# Side-chain changes in a minibinder against an Ekhidna response regulator

The starting design was an 84-residue minibinder that rested its first and third helices against a response regulator receiver domain-containing protein from Ekhidna. All structures and outcomes described here were computed, and none was measured experimentally.

Target sequence: MKRILIADDSFFQRKILGDIVDELGHKYEAVSSGEEMLEKLDDSFDCIFLDLLMGGMSGIEALKELKKRNNSVPVIVITADVQKARREESLELGAAGFMNKVVSKDELERILNDVLSQAK

Starting binder sequence: SDEEIARQVAKDFAKLAARIQDLPKKLRRKQLKRLRRLRRALAAGRLEQVFVEGYYFTDDVTRLYEEVEQEWRRNGRKGRPGDQ

Here is the predicted structure of the unmutated complex.
Amino acid sequence: MKRILIADDSFFQRKILGDIVDELGHKYEAVSSGEEMLEKLDDSFDCIFLDLLMGGMSGIEALKELKKRNNSVPVIVITADVQKARREESLELGAAGFMNKVVSKDELERILNDVLSQAK
Amino acid sequence: SDEEIARQVAKDFAKLAARIQDLPKKLRRKQLKRLRRLRRALAAGRLEQVFVEGYYFTDDVTRLYEEVEQEWRRNGRKGRPGDQ
């Protein structure tokens, strides 16, 4: 049983990801901004799902803040941004995984399990 | 509950409407037309349509908004288009 923090400013995405997390037998909390994510994040979370295309603090800015804070919670970036440089930048900033939208339950389960097994 | 879902969807549409005001005129008109269609679908109880189309609509508006902000940054950060 794991606890996931979802940061995406789309209710539709938060709902879809939340339903998948519930179906996988995990718990989640969902926030709509990078600022809220940084405020809510604590050591009780096992993984962050982070969107790059948010209206306020961007996901890249959020990754930079997490790196400054020496964050140990793994981050899976899940985004509609198709730019190849964004994937490379996310991984360089310490993202543990990267997915493009649209989200497949099977693909998300695989990536999440890989990330969680490596974080031990 | 369907009522909580409808409330959250309406809240998202309001946020997107505000972002749409910052877009250039042609894009703004196009996205407002899509928003009106989605609001009608929500009022008609067509939740499956609202979720499928709303998902992509949200990402489209967010991407367009980011492009406007990037252009604003490149052009020396003179007042935002929507602030004028």
């Amino acid at each position: 049983m794991k606890r996931i923090l979802i940061a995406d400013d789309s209710f539709f995405q938060r709902k879809i990801l939340g339903d998948i997390v519930d179906e996988l037998g995990h718990k989640y909390e969902a926030v709509s901004s990078g600022e809220e994510m940084l405020e809510k994040l604590d050591d009780s979370f096992d993984c962050i799902f982070l969107d790059l295309l948010m209206g306020g603090m961007s996901g890249i800015e959020a990754l930079k803040e997490l790196k400054k804070r020496n964050n140990s919670v793994p981050v899976i970036v899940i985004t509609a941004d198709v730019q190849k440089a964004r994937r490379e930048e996310s991984l360089e900033l310490g993202a543990a995984g990267f997915m493009n939208k649209v989200v497949s339950k099977d693909e998300l389960e695989r990536i999440l399990n890989d990330v969680l097994s490596q974080a031990k | 509950s369907d009522e909580e879902i409808a409330r959250q969807v309406a809240k998202d549409f309001a946020k997107l409407a505000a972002r749409i005001q910052d877009l250039p005129k042609k894009l703004r008109r196009k996205q407002l037309k899509r928003l009106r269609r989605l609001r009608r679908a929500l009022a008609a109880g067509r939740l499956e349509q609202v979720f499928v189309e709303g998902y992509y609509f949200t990402d489209d508006v967010t991407r367009l908004y980011e492009e406007v902000e990037q252009e604003w940054r490149r052009n020396g950060r003179k007042g935002r288009p929507g602030d004028q």

On the binder's helix 1, Gln8, Val9, Asp12 and Phe13 gathered around target Phe11 and Phe12, while Arg19 formed a salt bridge with target Asp9. Helix 3 ran from the same aromatic pair past target Gln13, Ile16 and Val102 toward Ala80 and Leu53. Each variant was made from, and compared with, the best design so far, called the template.

## Tyr65Trp

With Tyr65Trp, the predicted complex was about as tight as the template's. On helix 3, the tyrosine had only grazed target Gly55, and the larger tryptophan found no lasting partner. Tyr65 stayed.

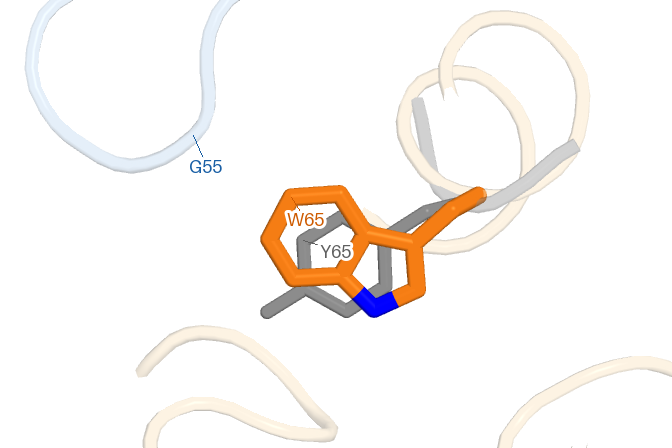
Tyr65Trp near target Gly55, with the old side chain in gray, the new one in orange and the target in blue. Dashes in these pictures mark polar contacts in a single prediction; a bond that most other predictions lack is treated as absent in the text.

## Asp12Thr

Asp12Thr hurt predicted binding and was dropped. The helix 1 aspartate had lain against target Phe11 and hydrogen-bonded to its backbone. Neutral, branched threonine may be a poor substitute for a carboxylate there, but the variant could not be placed reliably.

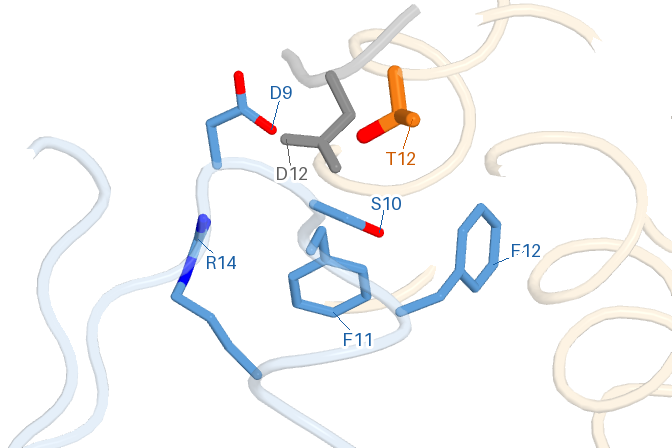
Asp12Thr with target Asp9, Ser10, Phe11, Phe12 and Arg14.

## Glu66Val

For Glu66Val, the prediction was stronger binding, and this variant became the template. The helix 3 glutamate had leaned on target Leu53, which valine only brushed. Since contact decreased, the benefit may have come from removing a charge beside a hydrophobic side chain.

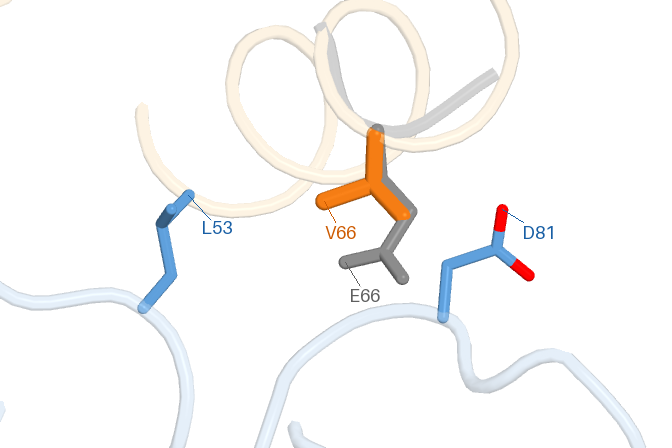
Glu66Val near target Leu53 and Asp81, with the old binder laid onto the new pose.

## Tyr55Ile

In silico, Tyr55Ile lowered affinity and was set aside. From helix 3, the tyrosine had touched target Gln13, Ile16 and Val102, hydrogen-bonding to Gln13 and the Val103 backbone. Isoleucine lacks both its reach and its hydroxyl, a plausible cause, though the variant's pose was uncertain.

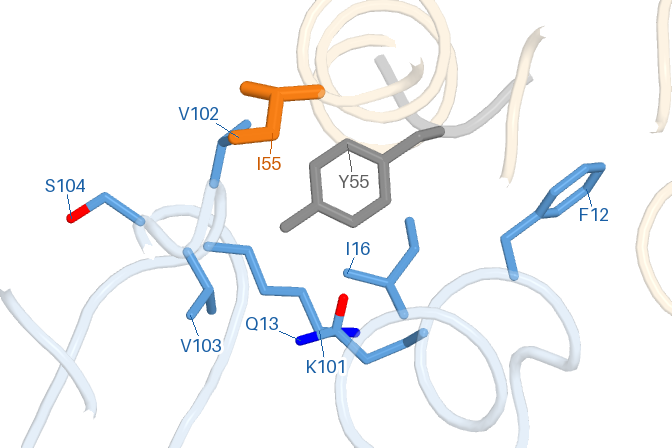
Tyr55Ile laid onto the earlier pose, near target Gln13, Ile16, Val102 and Val103.

## Tyr55Gln

The modelled complex bearing Tyr55Gln was looser than the template's. The binder sat differently, and glutamine held none of the tyrosine's contacts. A flexible polar group apparently could not replace a hydroxyl mounted on a rigid ring, so Tyr55 remained.

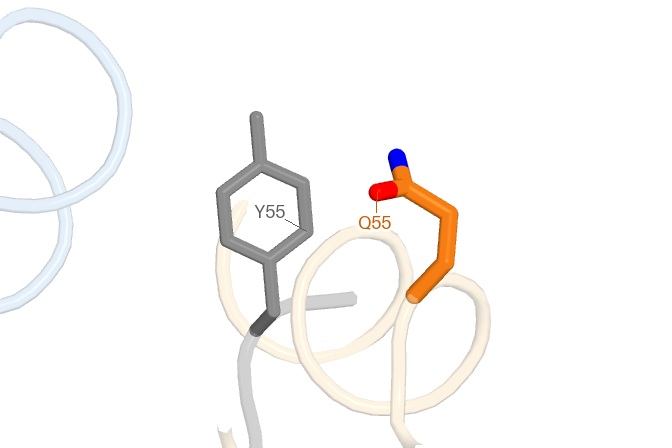
Tyr55Gln, with the old binder laid onto the new pose and no target residue close enough to draw.

## Asp59Ile

Asp59Ile helped predicted binding greatly and joined Glu66Val in the template. The helix 3 aspartate had only skimmed target Ala80 and Lys101, whereas isoleucine settled against Lys101 and Val102. A hydrophobic side chain probably suited the valine and the lysine's hydrocarbon stem better.

Elsewhere, binder Asp12 gained hydrogen bonds to target Ser10 and the Phe12 backbone, and the backbone of binder Tyr55 gained one to target Gln13. Binder Arg19 lost its salt bridge to target Asp9, and binder Phe51 left target Phe12.

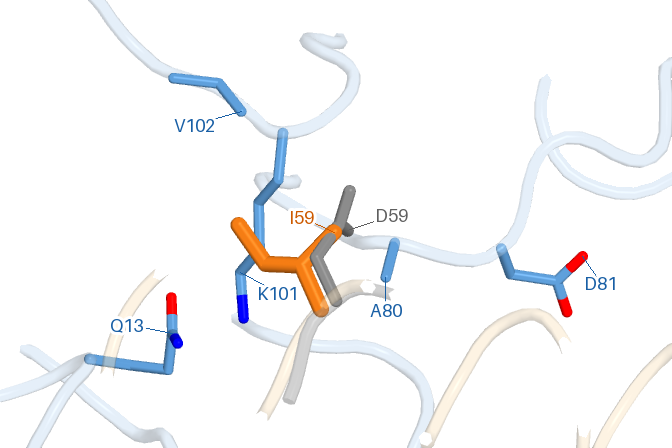
Asp59Ile with target Gln13, Ala80, Asp81, Lys101 and Val102.

## Tyr55Phe

The prediction for Tyr55Phe was much weaker binding, and the template stood. The ring still met target Gln13, Ile16 and Val102, but its contact with Phe12 and the hydrogen bonds to Gln13 and the Val103 backbone disappeared. Binder Arg63 and Gln70 also lost hydrogen bonds to the target. Only a hydroxyl had been removed, suggesting that it helped position helix 3.

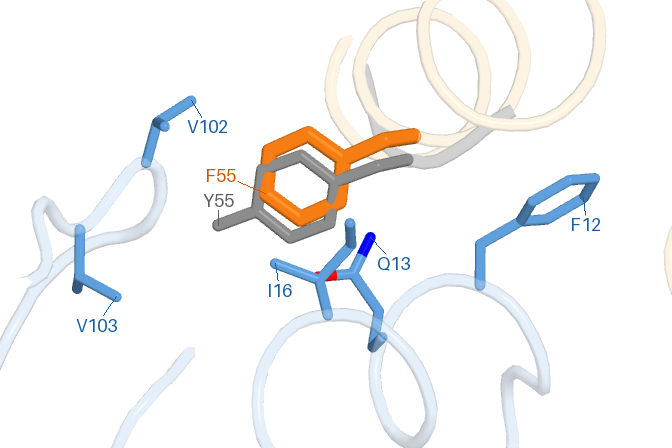
Tyr55Phe with target Phe12, Gln13, Ile16, Val102 and Val103.

## Val50Met

Val50Met left computed affinity about the same and was not kept. Both side chains reached target Phe12 from helix 3. Binder Phe51 regained that ring, while binder Tyr55 lost it and Val66 parted from target Leu53, perhaps an even trade.

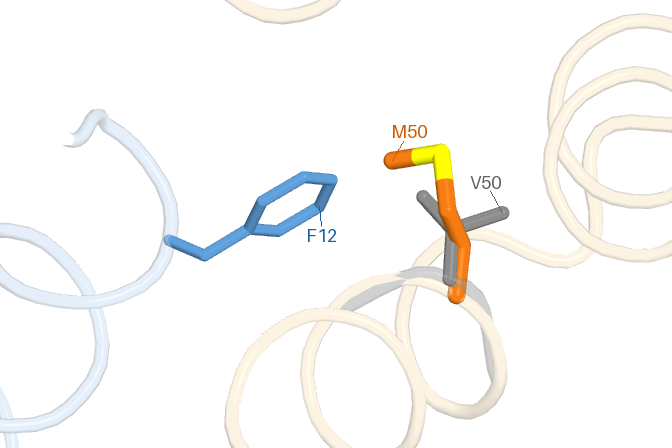
Val50Met beside target Phe12.

## Arg73Glu

With Arg73Glu, the predicted complex was tighter, and the mutation was carried forward. Arginine had made no stable target contact from helix 3, but glutamate hydrogen-bonded to the backbone of target Lys84. A carboxylate can accept a bond from a backbone amide, which may explain the gain.

The pose also shifted. Binder Lys15 exchanged a hydrogen bond to the backbone of target Asp9 for a salt bridge with that residue. Binder Tyr55 reached the target's own Lys15 and hydrogen-bonded to its Asp19, while binder Val50 and Phe51 lost target Phe12 and Lys15, respectively.

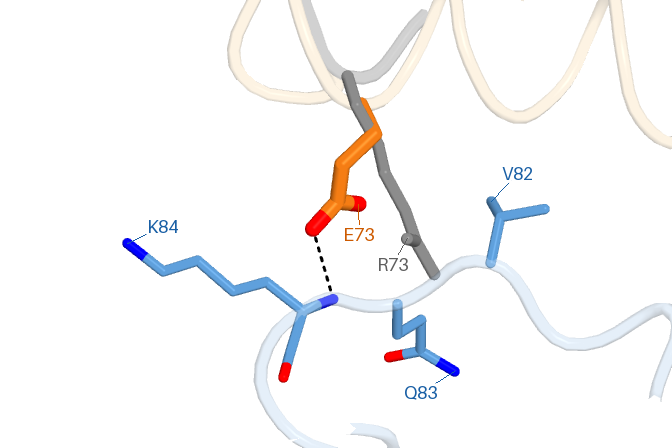
Arg73Glu near target Val82, Gln83 and Lys84, with the old binder laid onto the new pose.

## Thr62Val

Thr62Val made little difference to predicted binding. Similar in shape to threonine, valine preserved the helix 3 contacts with target Lys101 and Val102 but gave up a hydrogen bond to Gln13. That bond seemingly offered little net benefit. Thr62 stayed.

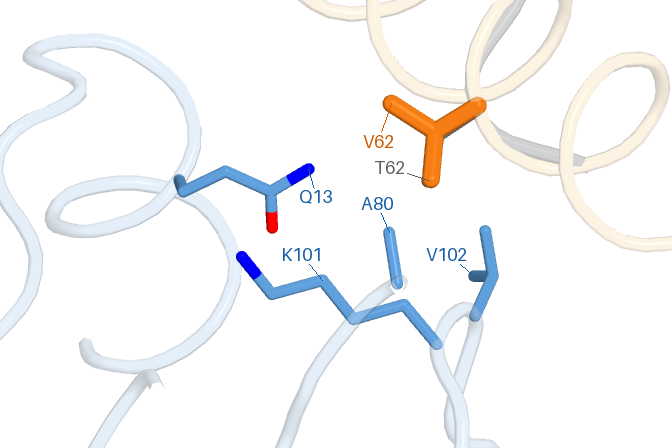
Thr62Val with target Gln13, Ala80, Lys101 and Val102.

## Asp12His

For Asp12His, the prediction was a large loss of binding, so aspartate was retained. Histidine still touched target Ser10, Phe11 and Phe12, but without the hydrogen bonds to the serine and both phenylalanine backbones, probably the decisive loss. The pose moved, and binder Arg19 replaced binder Lys15 in pairing with target Asp9.

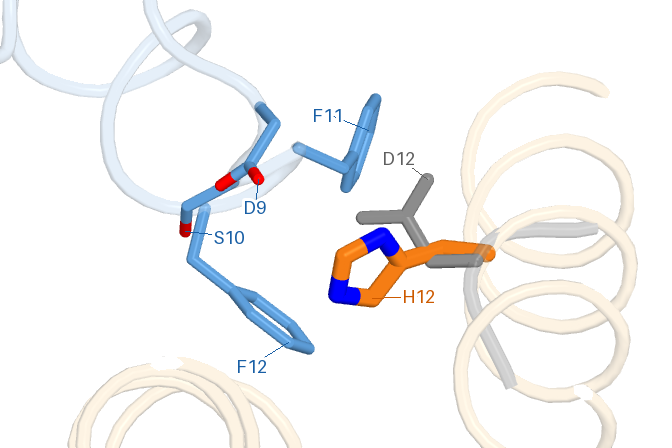
Asp12His near target Asp9, Ser10, Phe11 and Phe12, with the old binder laid onto the new pose.

## Phe51Ile

In silico, Phe51Ile scarcely altered affinity and was not adopted. The helix 3 phenylalanine had rested on target Phe11, while isoleucine only grazed Phe11, Phe12 and Lys15 of the target. An aromatic ring appeared dispensable here.

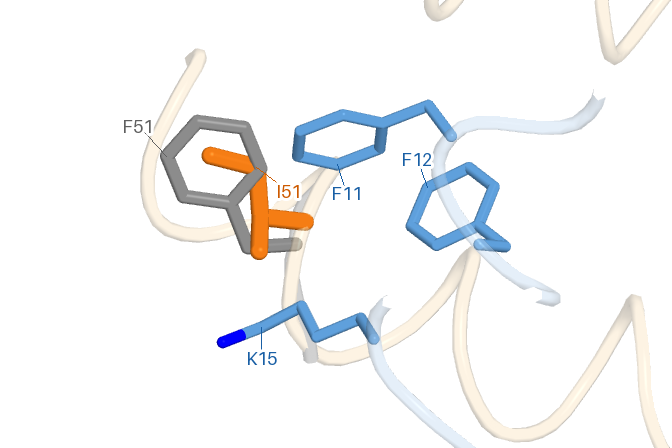
Phe51Ile with target Phe11, Phe12 and Lys15.

## Phe13Tyr

The modelled complex bearing Phe13Tyr was about as tight as before, so the template stood. Either ring lay against target Phe12 from helix 1, and the added hydroxyl found no bonding partner on the target.

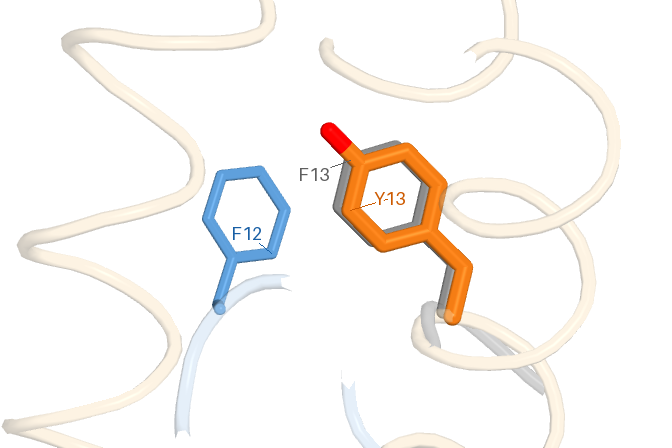
Phe13Tyr beside target Phe12.

## Glu69Gln

Glu69Gln neither helped nor hurt predicted binding appreciably. The acid and the amide both met target Val82 from helix 3, suggesting that this contact did not depend on charge. Glu69 remained.

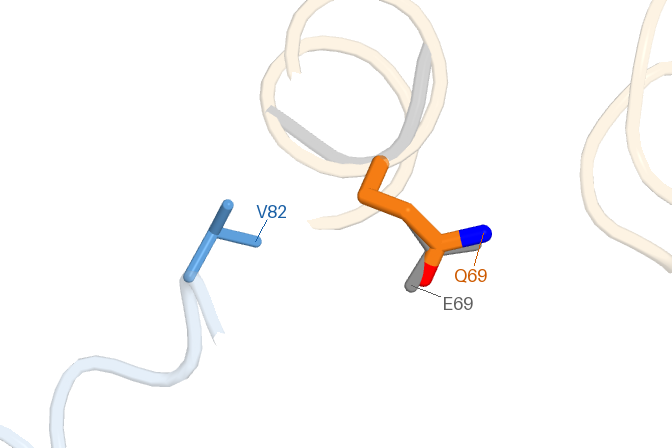
Glu69Gln beside target Val82.

## Asp12Glu

The prediction for Asp12Glu was sharply reduced binding, and it was discarded. Glutamate kept the charge and the hydrogen bonds to target Ser10 and the Phe11 backbone, but lost the one to the Phe12 backbone. As the pose shifted, binder Ile5, Gln8 and Lys15 lost their respective packing on target Phe11, hydrogen bond to Arg14 and salt bridge with Asp9. One extra methylene apparently spoiled the spacing of helix 1.

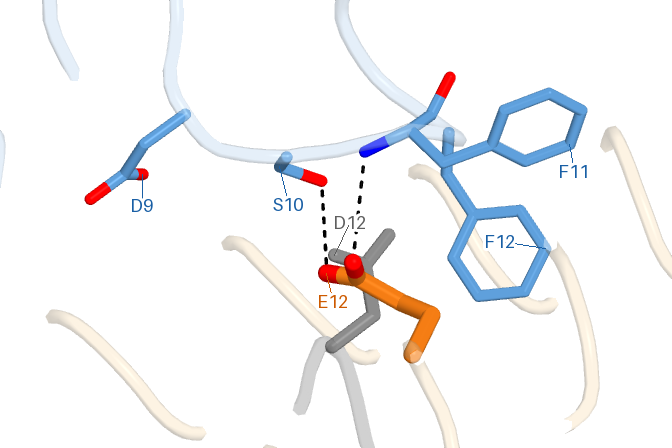
Asp12Glu near target Asp9, Ser10, Phe11 and Phe12, with the old binder laid onto the new pose.

## Gln8Met

Gln8Met left computed affinity roughly unchanged and was not kept. Methionine maintained the helix 1 contact with target Phe11 but lost the hydrogen bond to Arg14. Either that bond mattered little or a more hydrophobic contact offset it.

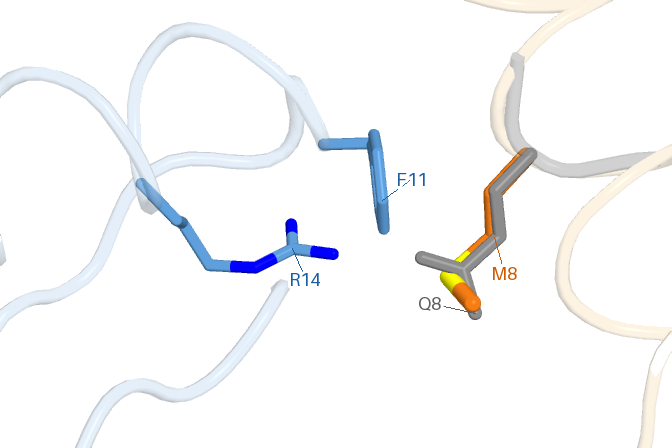
Gln8Met with target Phe11 and Arg14.

## Ile59Met

With Ile59Met, the predicted complex was about as tight as the template's. Isoleucine by now touched target Ile16 and Val102, and methionine retained only Ile16. Hydrophobic character seemed more important than exact shape. Ile59 stayed.

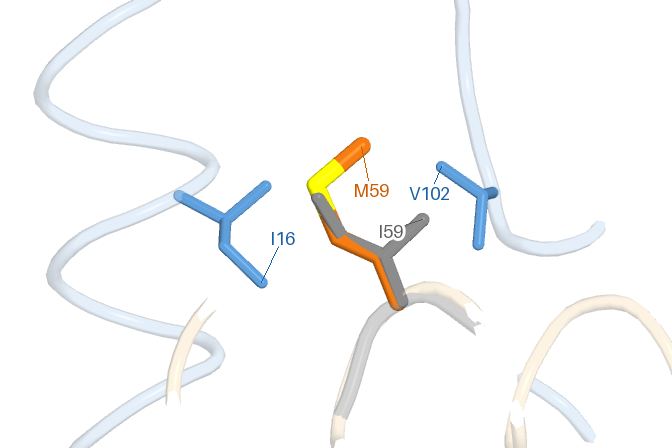
Ile59Met with target Ile16 and Val102.

## Arg46Glu

Arg46Glu hurt predicted binding severely and was dropped. Neither side chain at this binder loop position held a target contact, so local contacts did not explain the result. The pose shifted: binder Phe13 and Tyr55 lost target Phe12, and Tyr55 also lost target Lys15. Binder Phe51, Val61 and Glu69 picked up target Lys15, Phe12 and Leu53, respectively.

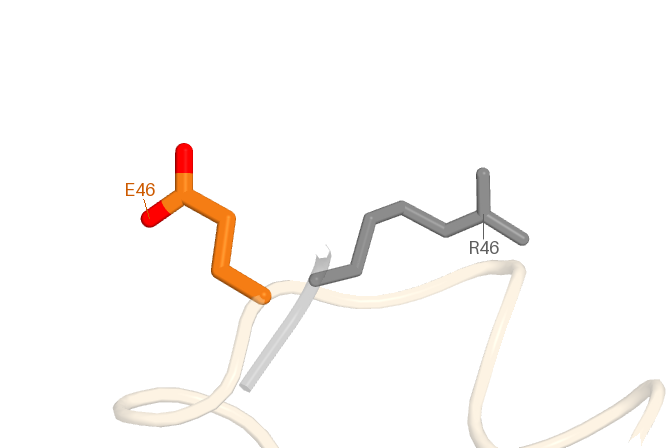
Arg46Glu, with no target residue close enough to draw.

## Asp59Ile+Glu66Val+Arg73Glu

The best design overall carried Asp59Ile+Glu66Val+Arg73Glu. Its predicted binding was far better than that of the starting design, and its interface was modelled with confidence.

Final binder sequence: SDEEIARQVAKDFAKLAARIQDLPKKLRRKQLKRLRRLRRALAAGRLEQVFVEGYYFTIDVTRLYVEVEQEWERNGRKGRPGDQ

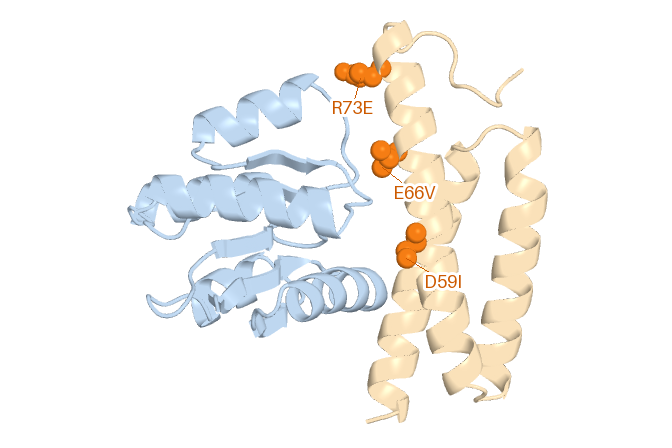
The final complex, with the target in pale blue, the binder in pale orange and the side chains of Asp59Ile+Glu66Val+Arg73Glu as orange spheres.

## What this target wants from a binder

The predictions favored two precise anchors. Binder position 12 needed aspartate, whose short carboxylate bonded to target Ser10 and the backbones of Phe11 and Phe12. Position 55 needed tyrosine, which in the final pose lay against target Phe12, Lys15 and Ile16 and hydrogen-bonded to Asp19.

Along helix 3, they favored isoleucine or methionine at 59 near target Ile16, valine at 66 beside target Ala80 and Val82, and glutamate at 73 within reach of the target's Lys84 backbone. Binder positions 8, 13, 50, 51, 62, 65 and 69 each tolerated the one alternative tried, without clear gain.

The predictions argued against aspartate at binder position 59, glutamate at 66, and reversing the charge of Arg46, even though it made no stable target contact. They also disfavored every replacement tried at the two anchors, including the seemingly conservative Asp12Glu and Tyr55Phe.